# Side-chain replacements in a nanobody modelled against a PUA domain-containing protein

The starting design is a 117-residue nanobody (VHH) that sets all three CDR loops against a patch of helix, strand and loop on its target, a PUA domain-containing protein from Nitrososphaerota.

Target sequence: MNYLYGEDIDKLFDKREIRYELSNNTNRLRFIYVDDKLFATIRANGTYALTIHGANILIDYPDYMRNCVMIKNDIEQFIRVGGSVFNKHIIDAGKNVLPDSEAIIVNENKKVIGVGKALTSNDIMKKSNKGAAIKVRHI

Starting nanobody: QVQLVESGGGLVQAGGSLRLSCAASGITFSSYTMAWYRQDPGKQRALVARIGLSGSTYYDDSVKGRFTISRDNAKNTVHLQMNSLKPEDTAVYYCNANWGLNGDNYWGQGTQVTVSS

Backbone model:
């Protein structure tokens, strides 16, 4: 089942050590580990929250850059220490970045800065100088 | 100006080996996923091998175990080592550089590989 990032997910995990962990109470999939590190947490509604480790695996594949947002290098440090990403900070955004989607935040050198929930669409991110764009998780 | 320049193609007997090279200029090479594609007459280009930023690789099933993709970020080069070549490996091979967003997807001019029986 291609539930995270589309039809190529099986190729991404090929030849990697993957472990799944279920919720004790519901037997629903709760955690995905790749190479002994947490890749993602699965929420009760079936959505996911990526880790930095998970994001670093995904950006090796151009198809998964469609879930990425590129920010200006000069605001990178503010984001790393807890700042939100605003539309004015964004240079470009991939086409799968939509409200409530999981977004990977990269700098101009394709380094992962963070992960978080998109608050607006990729179109608004590219066109607007106003408002918050991504609620960043700092795990 | 971006350039991808392939070399190392040619004519080789079945069972032989070739090493393709691609030299990149005009890009921040370490930020690009690099790949080799092939094109048969009358067909679309098909992915042969891909190498990511971390060195992770993907191979088409038809070449697994025979071909190896590698990259050297210090020299801005990507290579395809082609061993145990078969006549069906005959094609034009293209170097590809892809950043991935809505962004740049660059191609070389291609290099001919011909494998004779």
């Amino acid at each position: 089942m291609n539930y995270l990032y589309g039809e190529d997910i099986d190729k991404l995990f090929d030849k990697r050590e993957i472990r799944y962990e279920l919720s004790n109470n519901t037997n629903r999939l709760r955690f995905i580990y790749v190479d002994d590190k947490l890749f993602a947490t699965i929420r009760a509604n079936g959505t996911y929250a990526l880790t930095i480790h998970g994001a670093n695996i995904l950006i090796d594949y151009p198809d998964y850059m469609r879930n990425c947002v590129m920010i200006k290098n000069d605001i990178e440090q503010f984001i790393r220490v807890g700042g939100s990403v605003f539309n004015k900070h964004i240079i470009d955004a991939g086409k799968n970045v939509l409200p409530d989607s999981e977004a990977i935040i990269v700098n101009e050198n394709k380094k992962v800065i963070g992960v978080g929930k998109a608050l607006t669409s990729n179109d608004i991110m590219k066109k607007s100088n106003k408002g918050a764009a991504i609620k960043v998780r700092h795990i | 100006q971006v350039q991808l320049v392939e070399s190392g193609g040619g004519l080789v007997q079945a069972g032989g080996s070739l090493r393709l090279s691609c030299a990149a200029s005009g890009i921040t090479f370490s930020s690009y996923t690099m790949a080799w594609y092939r094109q048969d007459p009358g067909k679309q280009r098909a992915l042969v091998a891909r190498i990511g930023l971390s060195g992770s690789t993907y191979y088409d099933d038809s070449v697994k175990g025979r071909f190896t993709i590698s990259r050297d970020n210090a020299k801005n080069t990507v290579h395809l080592q082609m061993n145990s070549l078969k006549p069906e490996d005959t094609a034009v091979y293209y170097c590809n550089a892809n950043w991935g967003l809505n962004g740049d997807n660059y191609w070389g001019q291609g290099t001919q590989v011909t494998v004779s029986s």

All structures and binding outcomes here are computed rather than measured. Numbering is sequential along each chain and follows no antibody scheme.

In CDR1, Ser31 hydrogen-bonds to target Asn109 and Lys110, while Thr33 meets target Asp60 and Pro62. In CDR2, Leu53, Ser54 and Ser56 hydrogen-bond to target Asp60. In CDR3, Trp99 and Leu101 lie against a largely nonpolar surface around target Met65 and Met70, and Asn102 hydrogen-bonds to target Asp92. Each variant is built on the best design so far.

## Tyr58Lys + Gly100Asn

As a variant of the starting design, Tyr58Lys + Gly100Asn is predicted to be a far weaker binder. Originally, Tyr58 rests against target Lys11, and Gly100 grazes target Pro62 and Met65. The variant cannot be placed reliably, so the cause is uncertain: the new lysine may repel target Lys11, or the loop may need glycine's small size and flexibility.

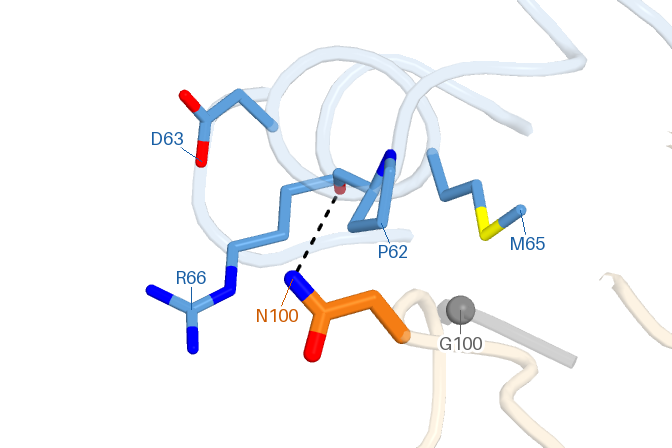
Gly100Asn, with the old residue in gray, the new side chain in orange, and target Pro62, Asp63, Met65 and Arg66 in blue. Throughout, dashed lines are the polar contacts of just the one model drawn; the text counts only contacts that most of the models share.

## Arg50Lys + Asn98Arg

Arg50Lys + Asn98Arg sharply lowers predicted affinity relative to the starting design. Both original residues touch target Pro62, and no dependable arrangement emerges once they are replaced. Lysine keeps the charge at position 50, whereas arginine adds bulk and charge at 98, but their effects cannot be separated.

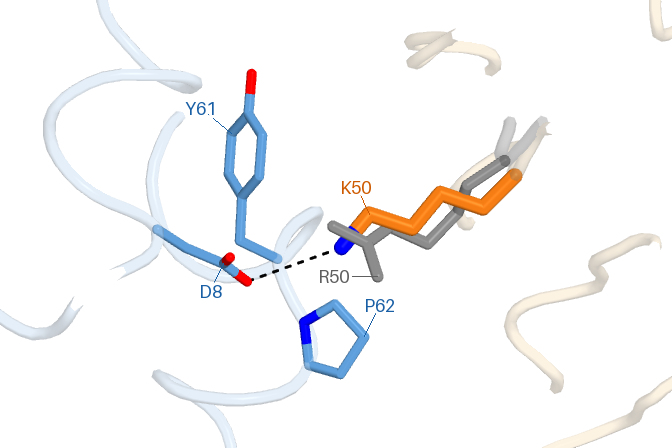
Arg50Lys beside target Asp8, Tyr61 and Pro62.

## Thr33Phe

For Thr33Phe, modelled binding is stronger than that of the starting design, and the replacement is carried forward. Threonine's hydrogen bond to the target Asp60 backbone gives way to a ring spanning target Asp60, Tyr61, Pro62 and Met65. The backbones of binder Gly55 and Ser56 also gain hydrogen bonds to target Asp60, although binder Ser54, Asn98 and Trp99 lose some contact. Broader nonpolar coverage probably outweighs these losses.

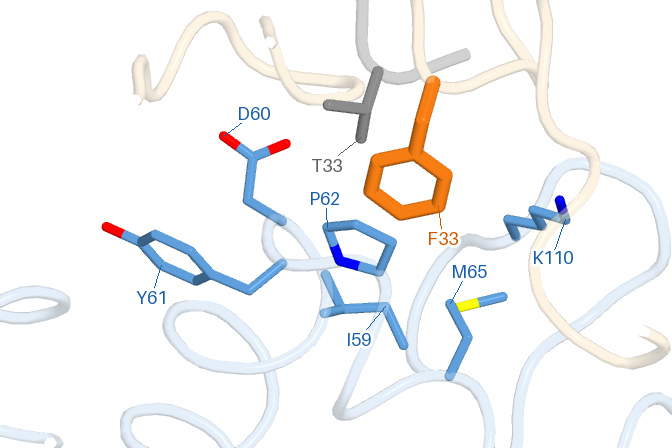
Thr33Phe beside target Asp60, Tyr61, Pro62 and Met65.

## Leu101Pro

The nanobody carrying Leu101Pro is predicted to fall far short of the best design so far. Leucine nestles against target Met65, Met70, Asp92 and Ala93, whereas the proline variant finds no convincing placement. Proline's short ring probably cannot fill that space, and it may also distort CDR3.

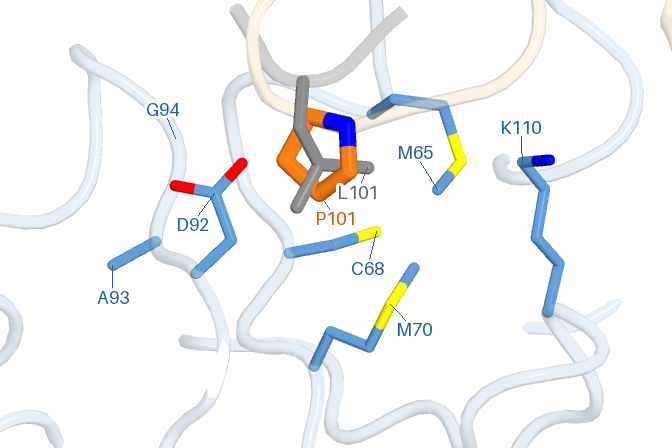
Leu101Pro with target Met65, Met70, Asp92 and Ala93.

## Phe33Asn

The Phe33Asn variant is computed to be a worse binder than the best design so far. Of the ring's partners, asparagine keeps only target Pro62, and the backbone hydrogen bonds from binder Gly55 and Ser56 to target Asp60 disappear. Like threonine, it seems too small and polar to cover this patch.

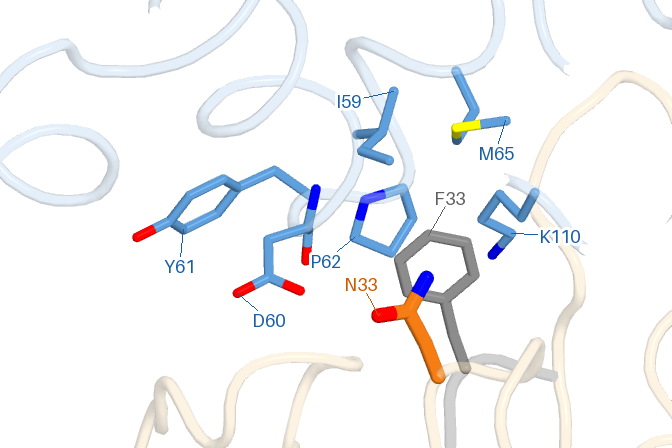
Phe33Asn beside target Asp60, Tyr61, Pro62 and Met65.

## Leu53Arg + Leu101Trp

The expected outcome of Leu53Arg + Leu101Trp is a large loss of binding. No trustworthy complex is available to show new contacts. Leu53 lies against target Lys110, where arginine could meet charge repulsion, and tryptophan may be too large for the site Leu101 occupies. Either or both could be responsible.

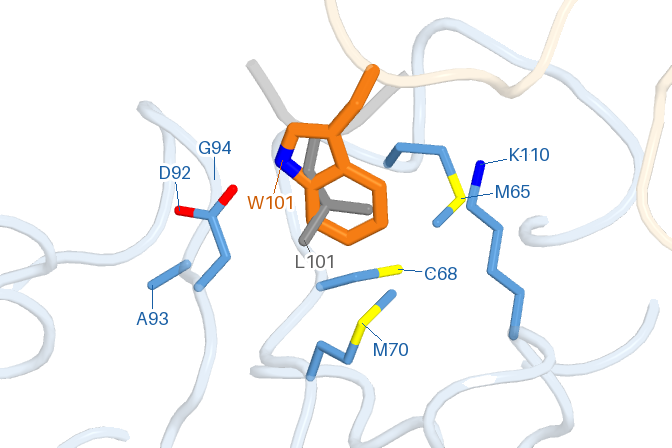
Leu101Trp with target Met65, Cys68, Met70 and Asp92.

## Leu53Ile

As a variant of the best design so far, Leu53Ile is predicted to be about equally effective, and leucine stays. Isoleucine preserves both the backbone hydrogen bond to target Asp60 and the contact with target Lys110. The position appears indifferent to where the aliphatic chain branches.

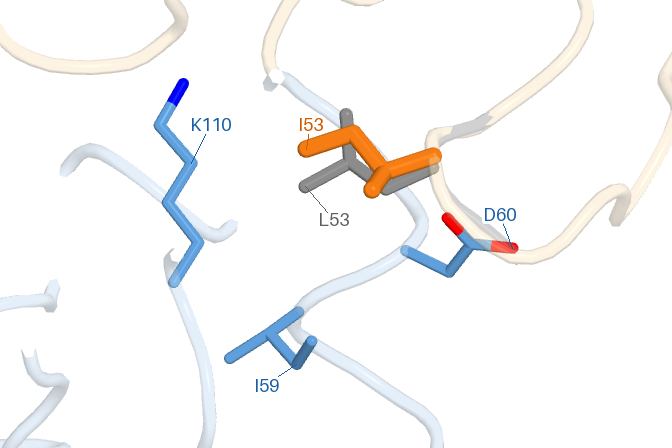
Leu53Ile beside target Ile59, Asp60 and Lys110.

## Phe33Leu + Ser54Gly

Phe33Leu + Ser54Gly greatly lowers computed affinity. The position of this variant on the target is uncertain. Leucine may cover the surface around target Pro62 less well than the flat ring, while glycine may loosen the CDR2 backbone that hydrogen-bonds to target Asp60. Neither replacement is tested alone.

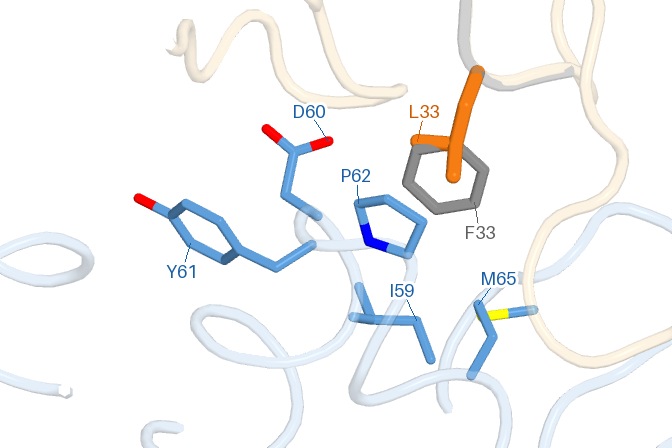
Phe33Leu, with the variant laid onto the earlier design's pose, near target Asp60, Tyr61, Pro62 and Met65.

## Ser56Asp

For Ser56Asp, modelled binding is weaker than that of the best design so far. Serine hydrogen-bonds to target Asp60 through both backbone and hydroxyl. Aspartate loses those bonds and brings a like charge close to that carboxylate. A new salt bridge to target Arg16 and a hydrogen bond to target Tyr61 apparently fail to compensate.

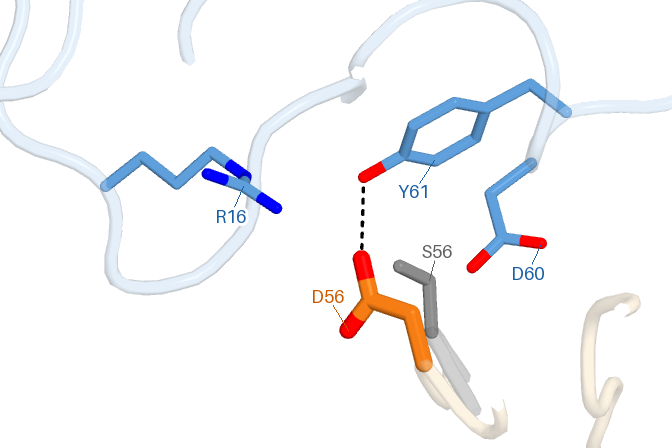
Ser56Asp among target Arg16, Asp60 and Tyr61.

## Gly55Val + Ser56Thr

The nanobody carrying Gly55Val + Ser56Thr roughly matches the best design so far in predicted binding and is not kept. Val55 retains the backbone hydrogen bond to target Asp60, and Thr56 reproduces serine's contacts with target Asp60 and Tyr61, presumably because it too has a hydroxyl near the backbone.

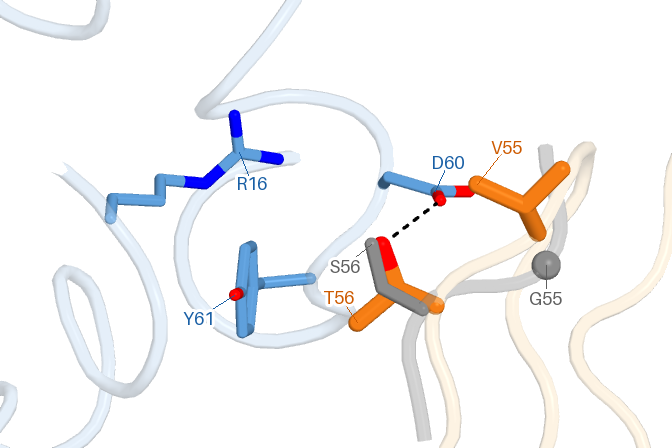
Gly55Val + Ser56Thr with target Arg16, Asp60 and Tyr61.

## Ser54Arg + Asp104Glu

The Ser54Arg + Asp104Glu variant is computed to be a better binder than the best design so far, and both replacements join Phe33. Arg54 keeps the backbone hydrogen bond to target Asp60, adds a hydrogen bond to target Asn56, and lays its long chain along target Ile59 and Asp60. Position 104 makes no lasting target contact before or after. The contacts point toward arginine, although no variant isolates it.

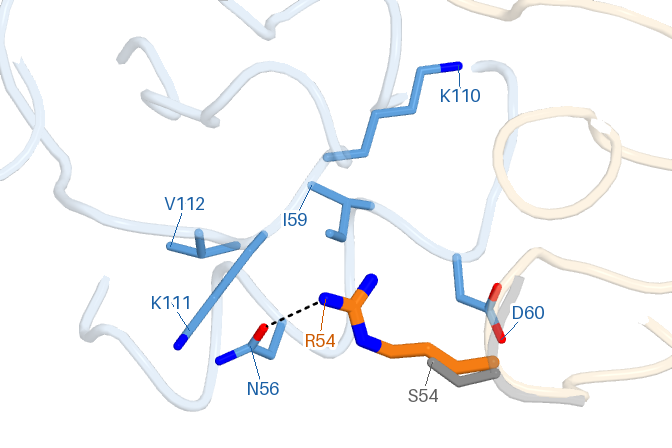
Ser54Arg beside target Asn56, Ile59 and Asp60.

## Ser31Tyr + Arg54Ser

The expected outcome of Ser31Tyr + Arg54Ser is a loss of binding. Tyr31 gains a hydrogen bond and close contact with target Asn109, but Ser54 retains only its backbone bond to target Asp60. A salt bridge between binder Arg50 and target Asp8 also disappears. The result fits a useful role for Arg54, though tyrosine may carry its own cost.

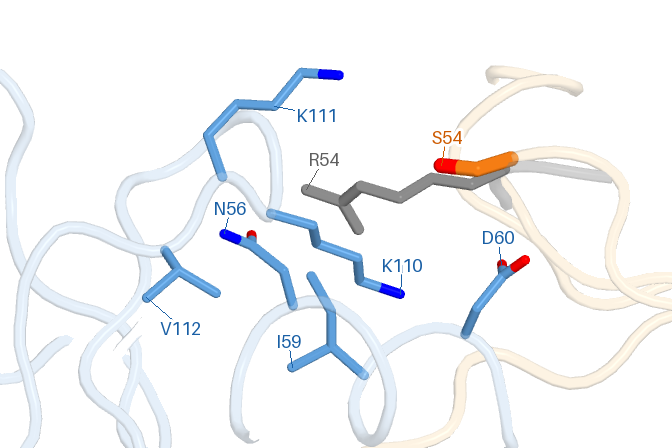
Arg54Ser beside target Asn56, Ile59 and Asp60.

## Leu101Tyr

As a variant of the best design so far, Leu101Tyr is predicted to be a weaker binder. Tyrosine gives up leucine's contacts with target Met70, Asp92 and Ala93 and only brushes target Met65 and Arg66. The long, rigid side chain seems unable to enter the space leucine fills.

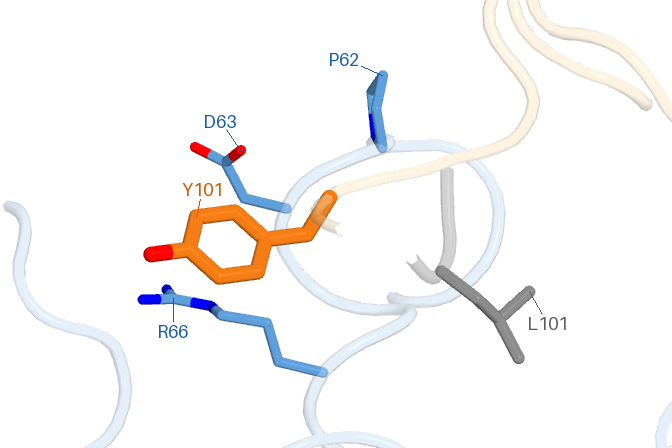
Leu101Tyr, with the old binder laid onto the new pose, near target Pro62, Asp63 and Arg66.

## Ser56Tyr

Ser56Tyr lowers computed affinity. Tyrosine still lies against target Asp60 and Tyr61 and keeps the backbone hydrogen bond, but the side-chain bond to target Asp60 is lost, as is the salt bridge from binder Arg50 to target Asp8. Its hydroxyl probably sits too far out to substitute for that of serine or threonine.

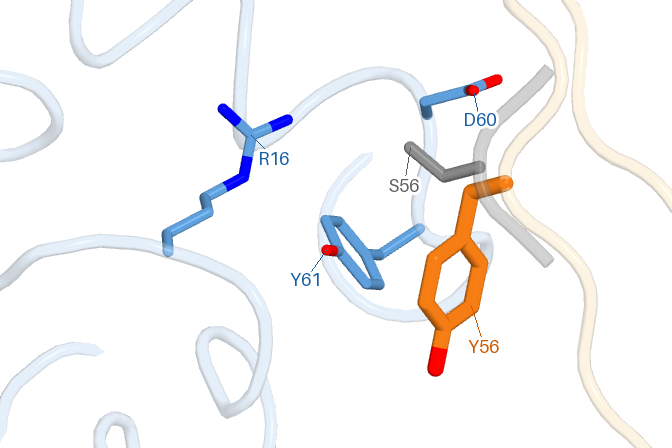
Ser56Tyr among target Arg16, Asp60 and Tyr61.

## Ser31Ile + Leu101Ile

For Ser31Ile + Leu101Ile, modelled binding is stronger than that of the best design so far, and both replacements are carried forward. Ile31 keeps the backbone hydrogen bond to target Lys110 and now leans against target Asn109 and Lys110. Ile101 holds leucine's contacts and also reaches target Cys68 and Lys110. A closer nonpolar fit at either site may explain the gain, which comes although binder Arg50 and Tyr58 lose touch with target Asp8 and Lys11.

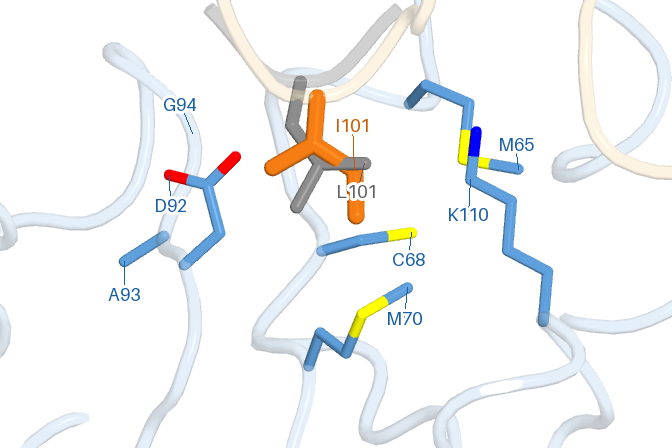
Leu101Ile with target Met65, Cys68, Met70, Asp92, Ala93 and Lys110.

## Ile31Tyr + Asn102Gly

The nanobody carrying Ile31Tyr + Asn102Gly is predicted to underperform the best design so far. Tyr31 adds a hydrogen bond to target Asn109, but neither its side chain nor binder Ile101 now rests on target Lys110. Gly102 forfeits asparagine's hydrogen bond to target Asp92. Both changes could contribute.

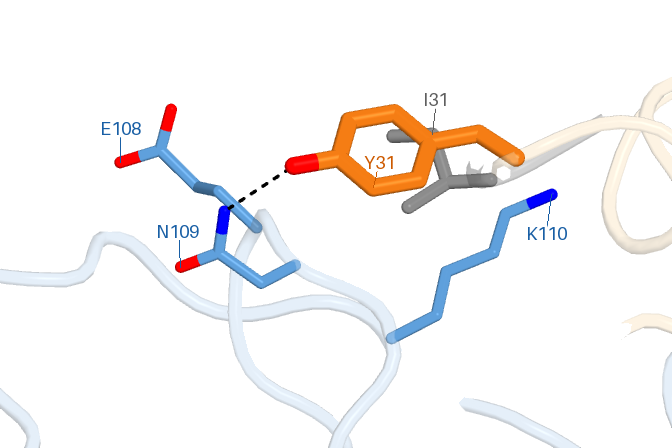
Ile31Tyr beside target Glu108, Asn109 and Lys110.

## Arg50Gly + Arg54Phe

The Arg50Gly + Arg54Phe variant is computed to be a far worse binder than the best design so far. It settles into no reliable position, so the reasons are inferred from the old contacts. Glycine removes the side chain touching target Pro62, and phenylalanine cannot supply arginine's hydrogen bonds to target Asn56.

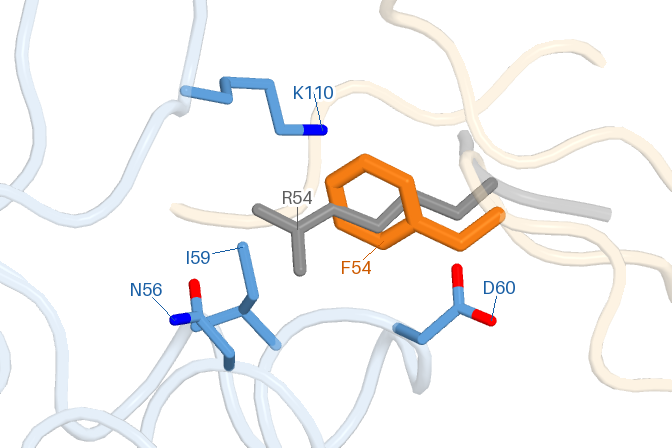
Arg54Phe beside target Asn56, Ile59, Asp60 and Lys110.

## Ile101Tyr

The expected outcome of Ile101Tyr is a large loss of binding. Tyrosine lies against target Met65 and Arg66, abandoning isoleucine's other partners, and binder Trp99 loses contact with target Met70. As with Leu101Tyr, the ring appears not to fit, and here it seems to unsettle neighbouring contacts too.

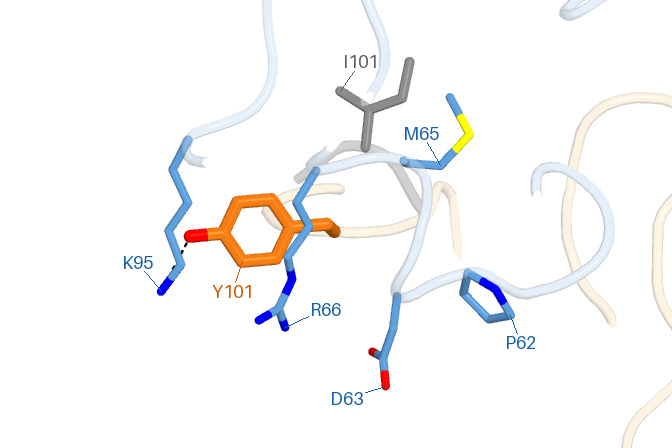
Ile101Tyr, with the old binder laid onto the new pose, near target Pro62, Met65 and Arg66.

## Ser31Ile + Thr33Phe + Ser54Arg + Leu101Ile + Asp104Glu

The best design overall carries these five replacements and is predicted to bind far better than the starting nanobody, with a confidently modelled interface.

Final sequence: QVQLVESGGGLVQAGGSLRLSCAASGITFSIYFMAWYRQDPGKQRALVARIGLRGSTYYDDSVKGRFTISRDNAKNTVHLQMNSLKPEDTAVYYCNANWGINGENYWGQGTQVTVSS

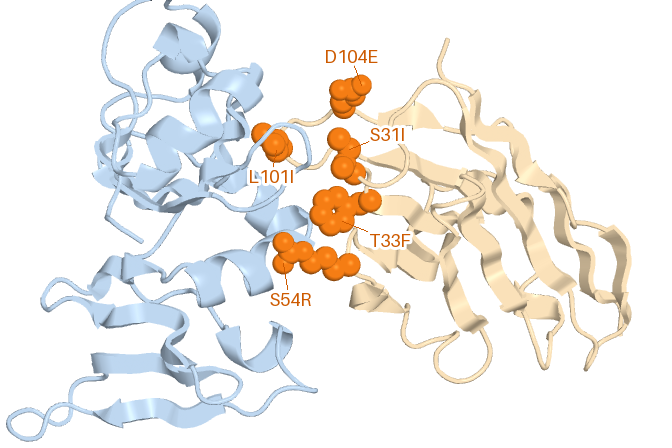
The whole final complex, with the target in pale blue, the binder in pale orange, and side chains that differ from the start as orange spheres.

## What this target wants from a binder

Along target Asp60 to Met65, the predictions favor phenylalanine over small polar residues at binder position 33, the only gain traced to a single replacement. Target Asp60 also anchors the backbone of binder residues 53 to 56. Position 53 accepts leucine or isoleucine, and 56 suits a short hydroxyl side chain, with aspartate and tyrosine both disfavored. Arginine at 54 extends the interface to target Asn56 and Ile59, though its benefit is inferred from paired replacements.

Around target Met70 and Lys110, the predictions favor a branched aliphatic residue at binder position 101, with isoleucines at 31 and 101 doing best as a pair. Binder Trp99 and Asn102 complete this patch and hydrogen-bond to target Asp92, although neither is varied alone.

The models argue against proline or tyrosine at 101. More tentatively, because the evidence comes from pairs, they also disfavor tryptophan there, tyrosine at 31, and added positive charge beside target Lys11 or Lys110.